The target is a nuclear transport factor 2 family protein from the Terrabacteria group.

Target sequence: MSDLDELRDRYHRSVEALITGDPEPQKPLWSRRDDVTLANPYGPPVKGWDRVCEVAARAASRLREGEGLTFDRISAYEAGDLAYEVGIQRFRAKLDGADDLSPVALRVTTVFRREDDGWKIVHRHADTLPEAQAT

Starting binder sequence: SELAEAFKALAHEIVKKFPGSAVGFYAMGTIDVVEELMEKGEDTAENLAEALEEFLDYVENVPPSQDMPENVEFARKELKEQLAEVRAAI

Folding the sequences together gives this model.
């Protein structure tokens, strides 16, 4: 398994933690540089490691008992010091204190950068898909 | 502030009514924005109106491929009412 493949695996496991309310596994996967960005399906995009971590922690605080995480990878590329992946993340979770699990489907692009101490996340863009609401 | 708490309460209601929807996820993010304003002591009526206007602009532009029309309509109506209340306080 390449160093990039290891980061991709840790990233997806970190999302498993985040949907149960635990943002801590994801934070160290992000680059500490101030040019990182996060554009989740809620709120404006944020820039910088501190802001990314704050958004991750706040998002985790609104998610409970997340389960069934899958990632259907559509495309992945690596060229020099940059890589990305595009796919569909699906899970169920209790959102904002709800009593029931709700299905969530997200269209996700994640960009990685090779830095001196390894590959890091530098950007995530995720949008909702209404397939959980389809027909 | 009381206006900030009212806005947060509306955002929480949207999440609970439409969990996993685009407006529901945006509402969760809006709770974060309002809480940040409160932490900084910047939850003025002007700043709350700006956050409400951003949410309403999002709702007015949600593509049909991303959410159900009834979710969007509920959010639109409630946000317009809240915005009017906040603007009256400016």
């Amino acid at each position: 398994m390449s160093d990039l493949d290891e980061l991709r695996d840790r990233y997806h496991r970190s999302v498993e933690a985040l949907i149960t309310g635990d943002p801590e596994p994801q934070k160290p996967l992000w680059s500490r540089r101030d040019d990182v960005t996060l554009a989740n399906p809620y709120g404006p995009p944020v820039k910088g490691w501190d802001r990314v971590c704050e958004v991750a922690a706040r998002a985790a605080s609104r998610l409970r008992e997340g389960e069934g995480l899958t990632f259907d990878r559509i495309s992945a590329y690596e060229a020099g010091d940059l890589a990305y992946e595009v796919g569909i993340q699906r899970f169920r979770a209790k959102l904002d204190g709800a009593d029931d699990l709700s299905p969530v489907a997200l269209r996700v692009t994640t960009v990685f950068r090779r830095e001196d101490d390894g590959w890091k996340i530098v950007h995530r863009h995720a949008d909702t898909l209404p397939e959980a609401q389809a027909t | 502030s009381e206006l900030a708490e009212a806005f947060k309460a509306l955002a929480h209601e949207i999440v609970k009514k439409f969990p996993g929807s685009a407006v529901g996820f945006y509402a969760m993010g809006t709770i974060d924005v309002v809480e940040e304003l409160m932490e900084k002591g910047e939850d003025t009526a002007e700043n709350l109106a700006e956050a409400l206007e951003e949410f309403l602009d999002y709702v007015e532009n949600v593509p049909p491929s991303q959410d159900m029309p009834e979710n969007v309509e509920f959010a639109r109506k409630e946000l317009k009412e809240q915005l009017a209340e906040v603007r009256a306080a400016i």

Every structure and every effect on binding reported here comes from computation, not from experiment.

The first candidate, Pro19Val in the binder, is predicted to hurt binding. Pro19 lies in a loop and rests against the target's Ser102, whereas the valine variant cannot be placed reliably on the target. Proline restricts the backbone, so it may hold this loop in a shape that fits.

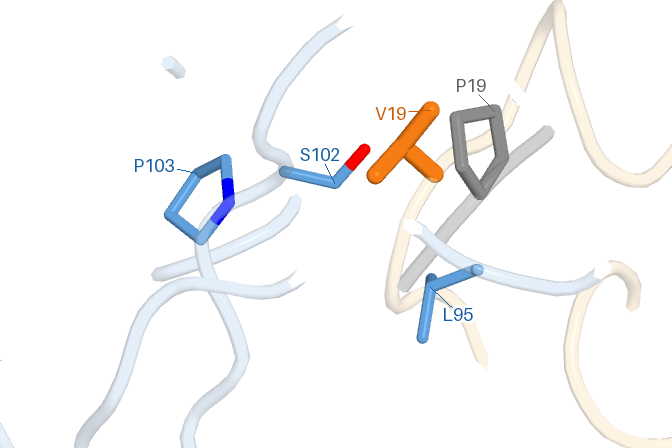
Pro19Val is shown near the target's Leu95, Ser102 and Pro103, with the old side chain in gray, the new one in orange and target residues in blue. The close-ups each come from a single predicted structure, whose polar contacts are dashed; only those that persist from model to model count as bonds in the text.

With Gly20Ser+Phe25Trp applied, predicted binding is reduced. The binder's loop residue Gly20 skims the target around Pro103 and Val104, while Phe25, in helix 2, sits against the target's Pro41, Tyr42, Val104 and Thr128. The variant's binding mode is uncertain. Both swaps add bulk and could crowd this largely nonpolar patch, but their effects cannot be separated.

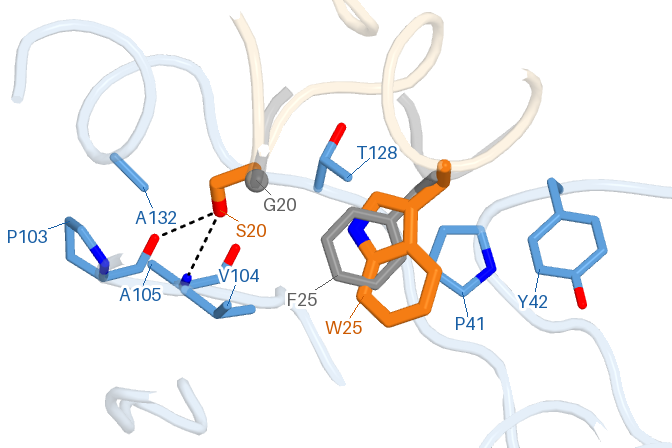
Gly20Ser+Phe25Trp is shown with target residues including Pro41, Tyr42, Pro103, Val104 and Thr128.

In this model, Tyr26Trp appears to leave the binder no better or worse at binding. Tyr26, in helix 2, only grazes the target's Pro41, Tyr42 and Gly43. The larger tryptophan ring lies more fully against the last two, but the added contact brings no evident benefit, and the swap is not kept.

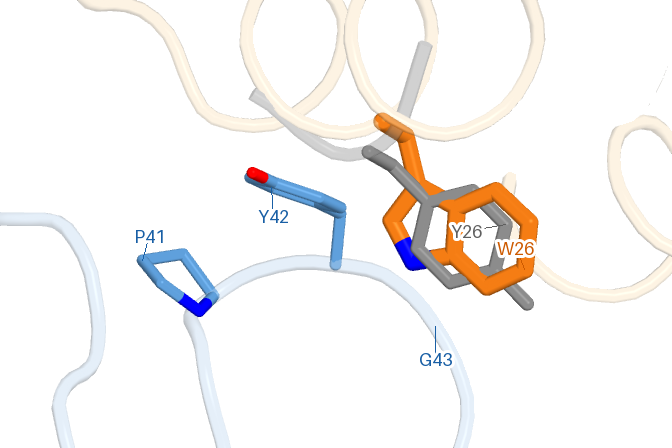
Tyr26Trp is shown beside the target's Pro41, Tyr42 and Gly43.

Predicted binding drops with Gly20Ala+Met28Thr. In the starting binder, Gly20 lightly touches the target and Met28, in helix 2, leans on the target's Arg62. No dependable complex emerges after the swaps. Alanine may crowd the loop, or the short, branched threonine may fail to reach the arginine.

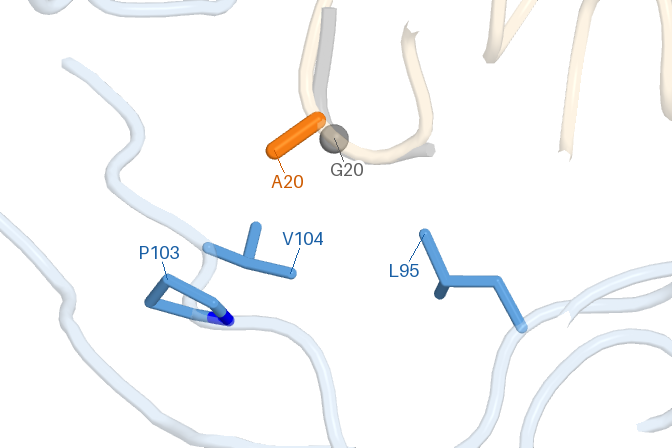
Gly20Ala is shown near the target's Leu95, Pro103 and Val104.

Ser21Arg+Glu36Arg seems to hurt binding in the prediction. The binder's loop residue Ser21 rests on the target's Gln133, and Glu36 of helix 2 just reaches the target's Arg58. The new contacts cannot be assigned with confidence. Arginine could be too large at position 21 or repel the target's positive charge at position 36.

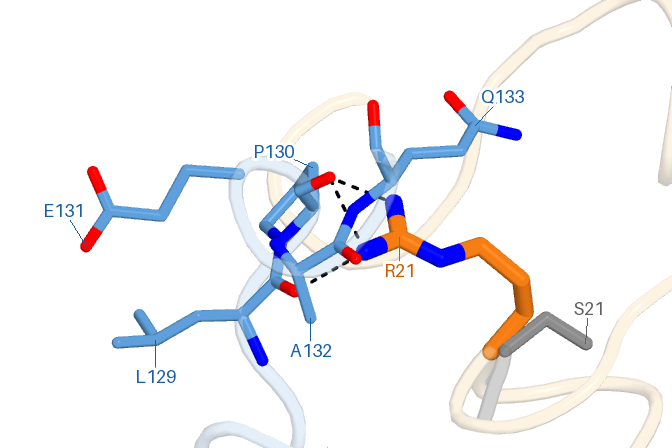
Ser21Arg is shown alongside the target stretch from Leu129 to Gln133.

With Ile31His in place, binding is expected to weaken. Ile31, in the binder's helix 2, lies against the target's Arg62, and the histidine variant finds no convincing position. An arginine side chain has a hydrocarbon stem, which plausibly suits isoleucine better than a polar ring.

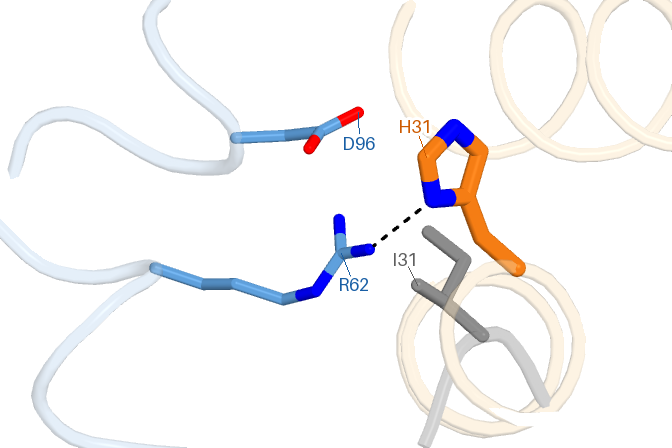
Ile31His is shown with the target's Arg62 and Asp96.

As modelled, Met28Glu leaves the binder worse at binding. Glutamate might seem a natural partner for the target's Arg62, which the binder's Met28 contacts, yet the resulting complex is poorly defined. Nonpolar contact may matter more here than an opposite charge, especially as the binder's Asp32 and Glu35 already pair with that arginine.

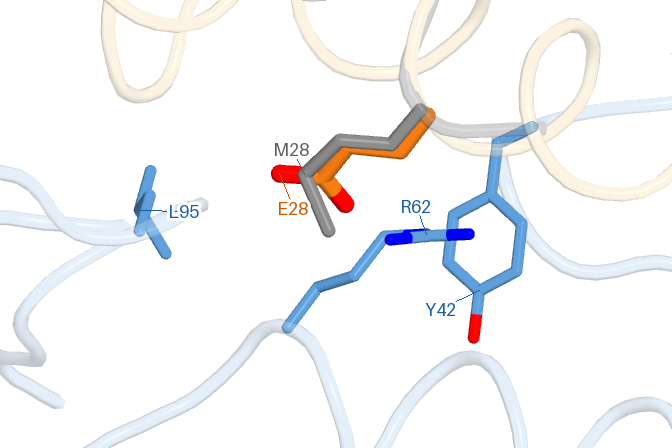
Met28Glu, laid onto the earlier design's pose, is shown with the target's Tyr42, Arg62 and Leu95.

Computed binding stays about level with Tyr26Gln. The binder's glutamine retains faint contact with the target's Tyr42 and Gly43 and loses the touch on Pro41. Since tyrosine, tryptophan and glutamine fare alike, position 26 apparently needs no aromatic ring in this setting. The swap is not carried forward.

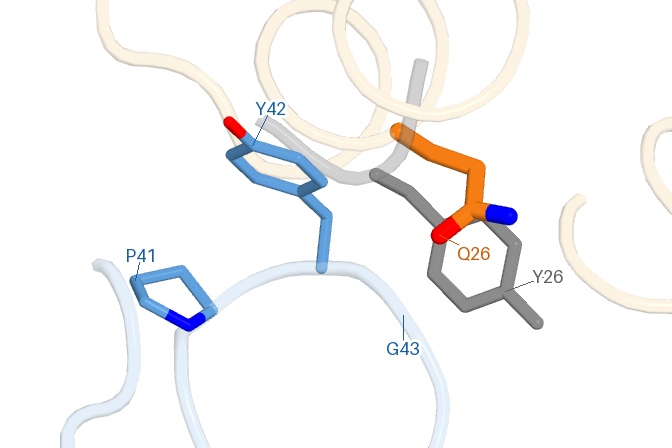
Tyr26Gln is shown beside the target's Pro41, Tyr42 and Gly43.

Met68Asn seems not to matter for predicted binding. Met68, in a binder loop, rests on the target's Gln133, whereas the shorter, polar asparagine only brushes the target's Pro130. The methionine contact therefore appears dispensable, and the starting sequence remains the best design so far.

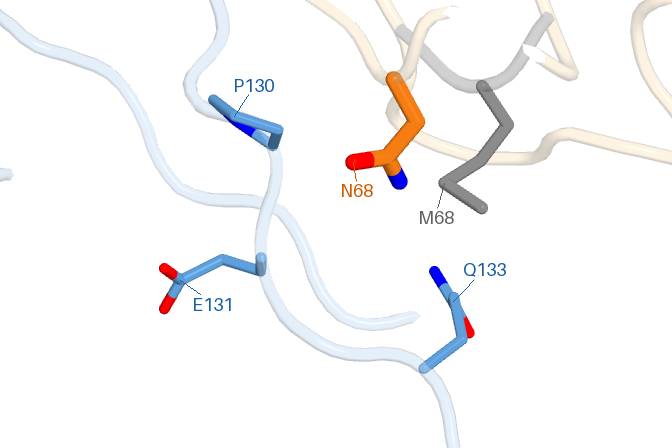
Met68Asn is shown near the target's Pro130, Glu131 and Gln133.

With Ala22Gly applied, predicted binding is enhanced. Ala22, at the start of the binder's helix 2, makes only marginal contact with the target's Thr128, while glycine forms a backbone hydrogen bond to it. Removing the methyl group probably lets the main chain approach or turn enough to make this bond. This candidate becomes the best design so far.

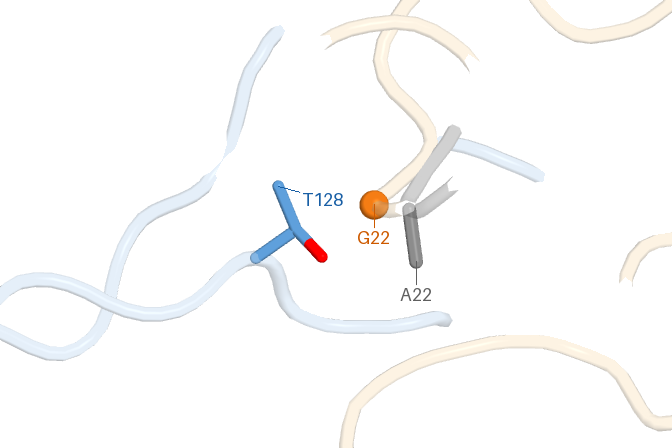
Ala22Gly is shown next to the target's Thr128.

In this model, His12Glu+Glu54Met leaves the binder far worse at binding. His12, in helix 1, hydrogen-bonds to the target's Asp96, and Glu54, in helix 3, scarcely reaches the target's Pro44. The variant has no trustworthy placement. Replacing a hydrogen-bond partner of aspartate with another negative charge is a likely cause, although a contribution from Glu54Met cannot be excluded.

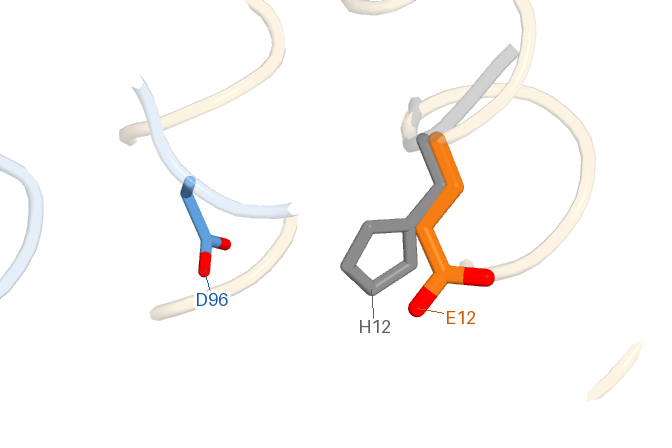
His12Glu is shown next to the target's Asp96.

Predicted binding rises sharply with Gly29Tyr. Lacking a side chain, Gly29 in the binder's helix 2 hardly meets the target's Tyr42. Tyrosine lies across the target loop formed by Tyr42, Gly43 and Pro44, where its broad ring probably covers surface that was left unused. Elsewhere, the binder's Asp67 gains a hydrogen bond to the target's Thr128. The swap is carried forward with Ala22Gly.

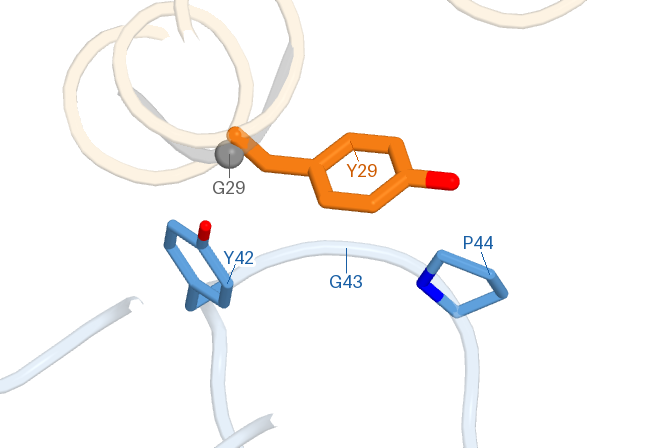
Gly29Tyr is shown with the target's Tyr42, Gly43 and Pro44.

Met28Trp is predicted to hurt binding severely. In the best design so far, Met28 fits against the target's Tyr42, Arg62 and Asp96. Tryptophan keeps these partners and adds the target's Leu63 and Leu95, while the binder's Asp67 gains a hydrogen bond to the target's Gln133. These contacts do not explain the loss. Taken with the glutamate result, it suggests that the site prefers a flexible, nonpolar side chain of moderate size.

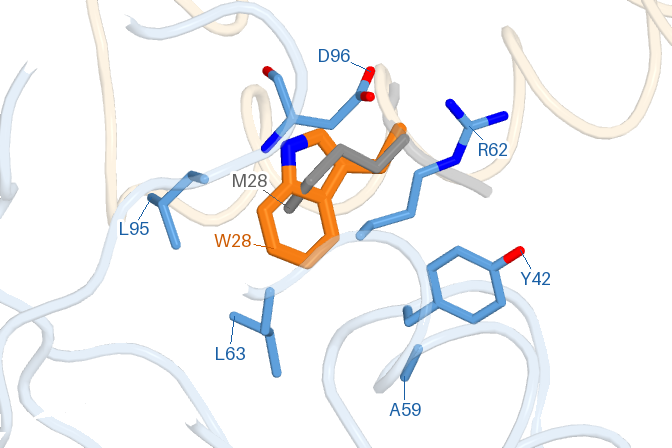
Met28Trp is shown among the target's Tyr42, Ala59, Arg62, Leu63, Leu95 and Asp96.

With Glu35Met+Glu36Ala applied, modelled binding is roughly maintained. In the binder's helix 2, position 35 trades a salt bridge with the target's Arg62 for a light touch, and position 36 loses its slight contact with the target's Arg58. Neither acid seems essential, perhaps because water competes for such charged contacts. The swaps are not adopted.

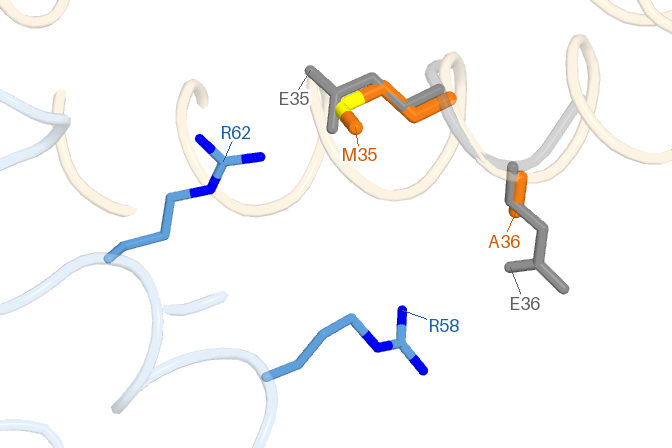
Glu35Met+Glu36Ala is shown with the target's Arg58 and Arg62.

In the prediction, Thr30Met+Lys77Glu leaves the binder better at binding. Neither position 30 in helix 2 nor position 77 in helix 4 makes lasting contact with the target before or after, so the contacts offer no explanation. An indirect effect on the binder's fold is possible, but neither swap can be credited alone. Both join the best design so far.

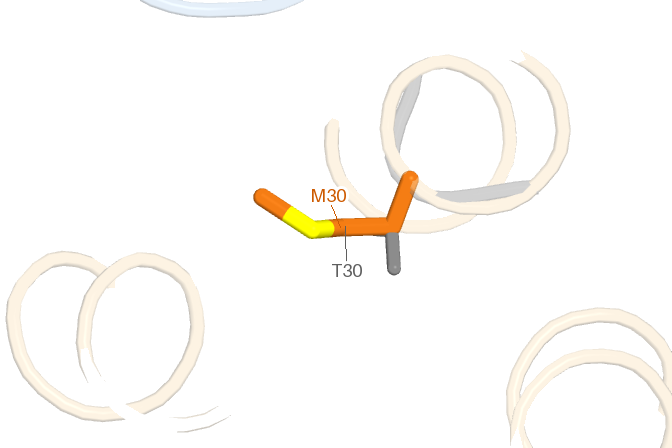
Thr30Met is shown with no target residue close enough to be drawn.

Computed binding falls steeply with Tyr29Glu+Asp32Glu. Beforehand, the binder's Tyr29 covers the target loop from Tyr42 to Pro44, and its helix 2 neighbour Asp32 makes a hydrogen bond to the target's Tyr42 and a salt bridge to the target's Arg62. Afterwards, the arrangement of the complex is uncertain. Losing the ring would fit the earlier gain from Gly29Tyr, but lengthening the acid at position 32 could also disturb its polar contacts.

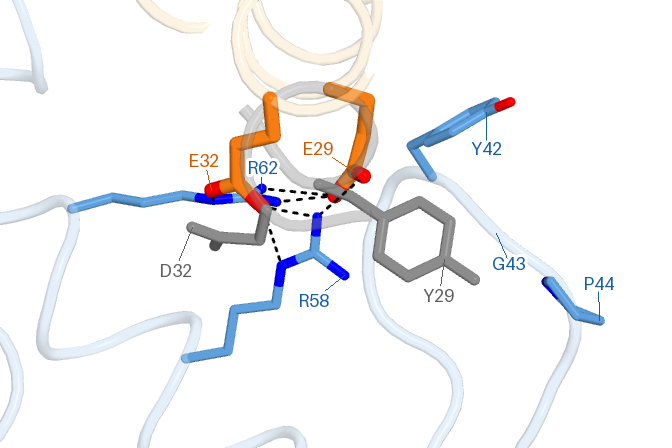
Tyr29Glu+Asp32Glu is shown with the target's Tyr42, Gly43, Pro44, Arg58 and Arg62.

Asp67His seems to hurt modelled binding. Asp67, in a binder loop, hydrogen-bonds to the target's Thr128, whereas histidine merely grazes the target's Pro130 and Gln133. A compact carboxylate is a good hydrogen-bond acceptor, and the loss of that bond plausibly accounts for the decline.

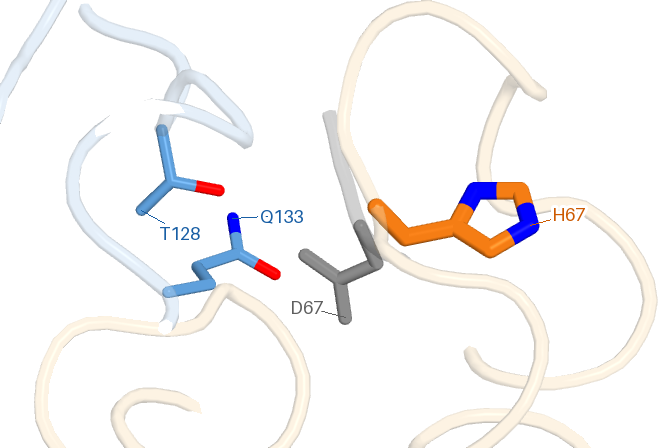
Asp67His is shown near the target's Thr128 and Gln133.

With Glu36Leu applied, binding is expected to remain about the same. In the best design so far, Glu36 forms a salt bridge with the target's Arg58, while leucine has no persistent target contact. As with the earlier alanine at this position, the charge appears to contribute little. The swap is not kept.

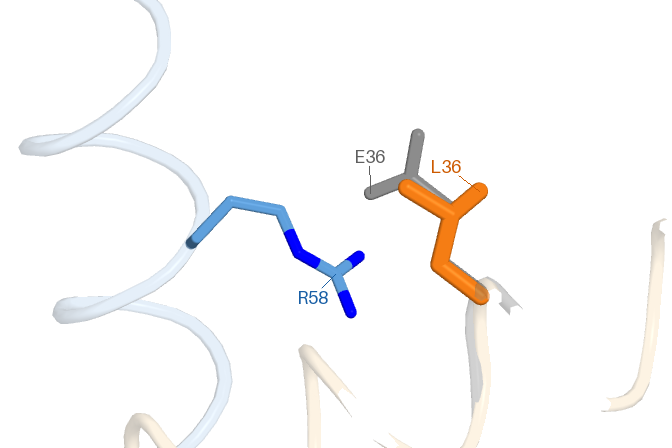
Glu36Leu is shown next to the target's Arg58.

The best design overall carries Ala22Gly+Gly29Tyr+Thr30Met+Lys77Glu. It is predicted to bind far better than the starting design, and its interface is modelled with confidence.

Final binder sequence: SELAEAFKALAHEIVKKFPGSGVGFYAMYMIDVVEELMEKGEDTAENLAEALEEFLDYVENVPPSQDMPENVEFAREELKEQLAEVRAAI

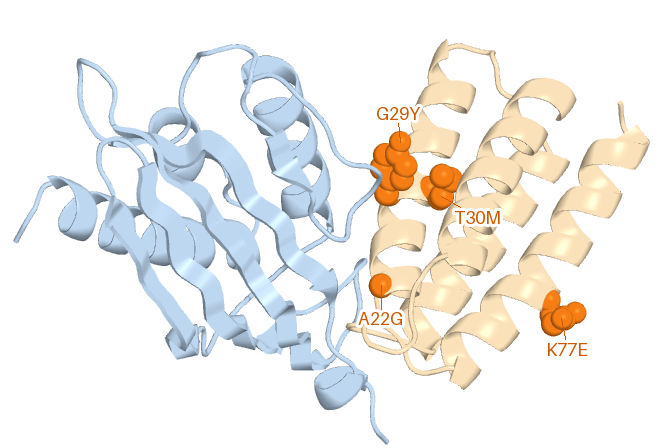
The whole final complex is shown with the target in pale blue, the binder in pale orange and the side chains that differ from the start as orange spheres.

For this target, the predictions favor a binder whose helix 2 carries the interface. The clearest preferences are for tyrosine at position 29, covering the target loop from Tyr42 to Pro44, and glycine at position 22, whose backbone bonds to the target's Thr128. Around the target's Arg62, they favor a flexible, nonpolar methionine at 28 and an aliphatic isoleucine at 31. In the binder's loops, proline is preferred at 19, against the target's Ser102, and aspartate at 67, bonding to the target's Thr128.

The binder's aromatic Phe25, its short acidic Asp32 and its His12, which bonds to the target's Asp96, also look worth retaining, as does the small Gly20, although each is tested only in paired swaps. Met30 and Glu77 are favored together despite making no steady contact with the target. Binder positions 26, 35, 36 and 68 tolerate the replacements tried. The predictions argue against tryptophan or glutamate at 28, histidine at 31 or 67 and valine at 19, and, less certainly, against an acid at 12 or 29 and extra bulk at 20, 21 or 25.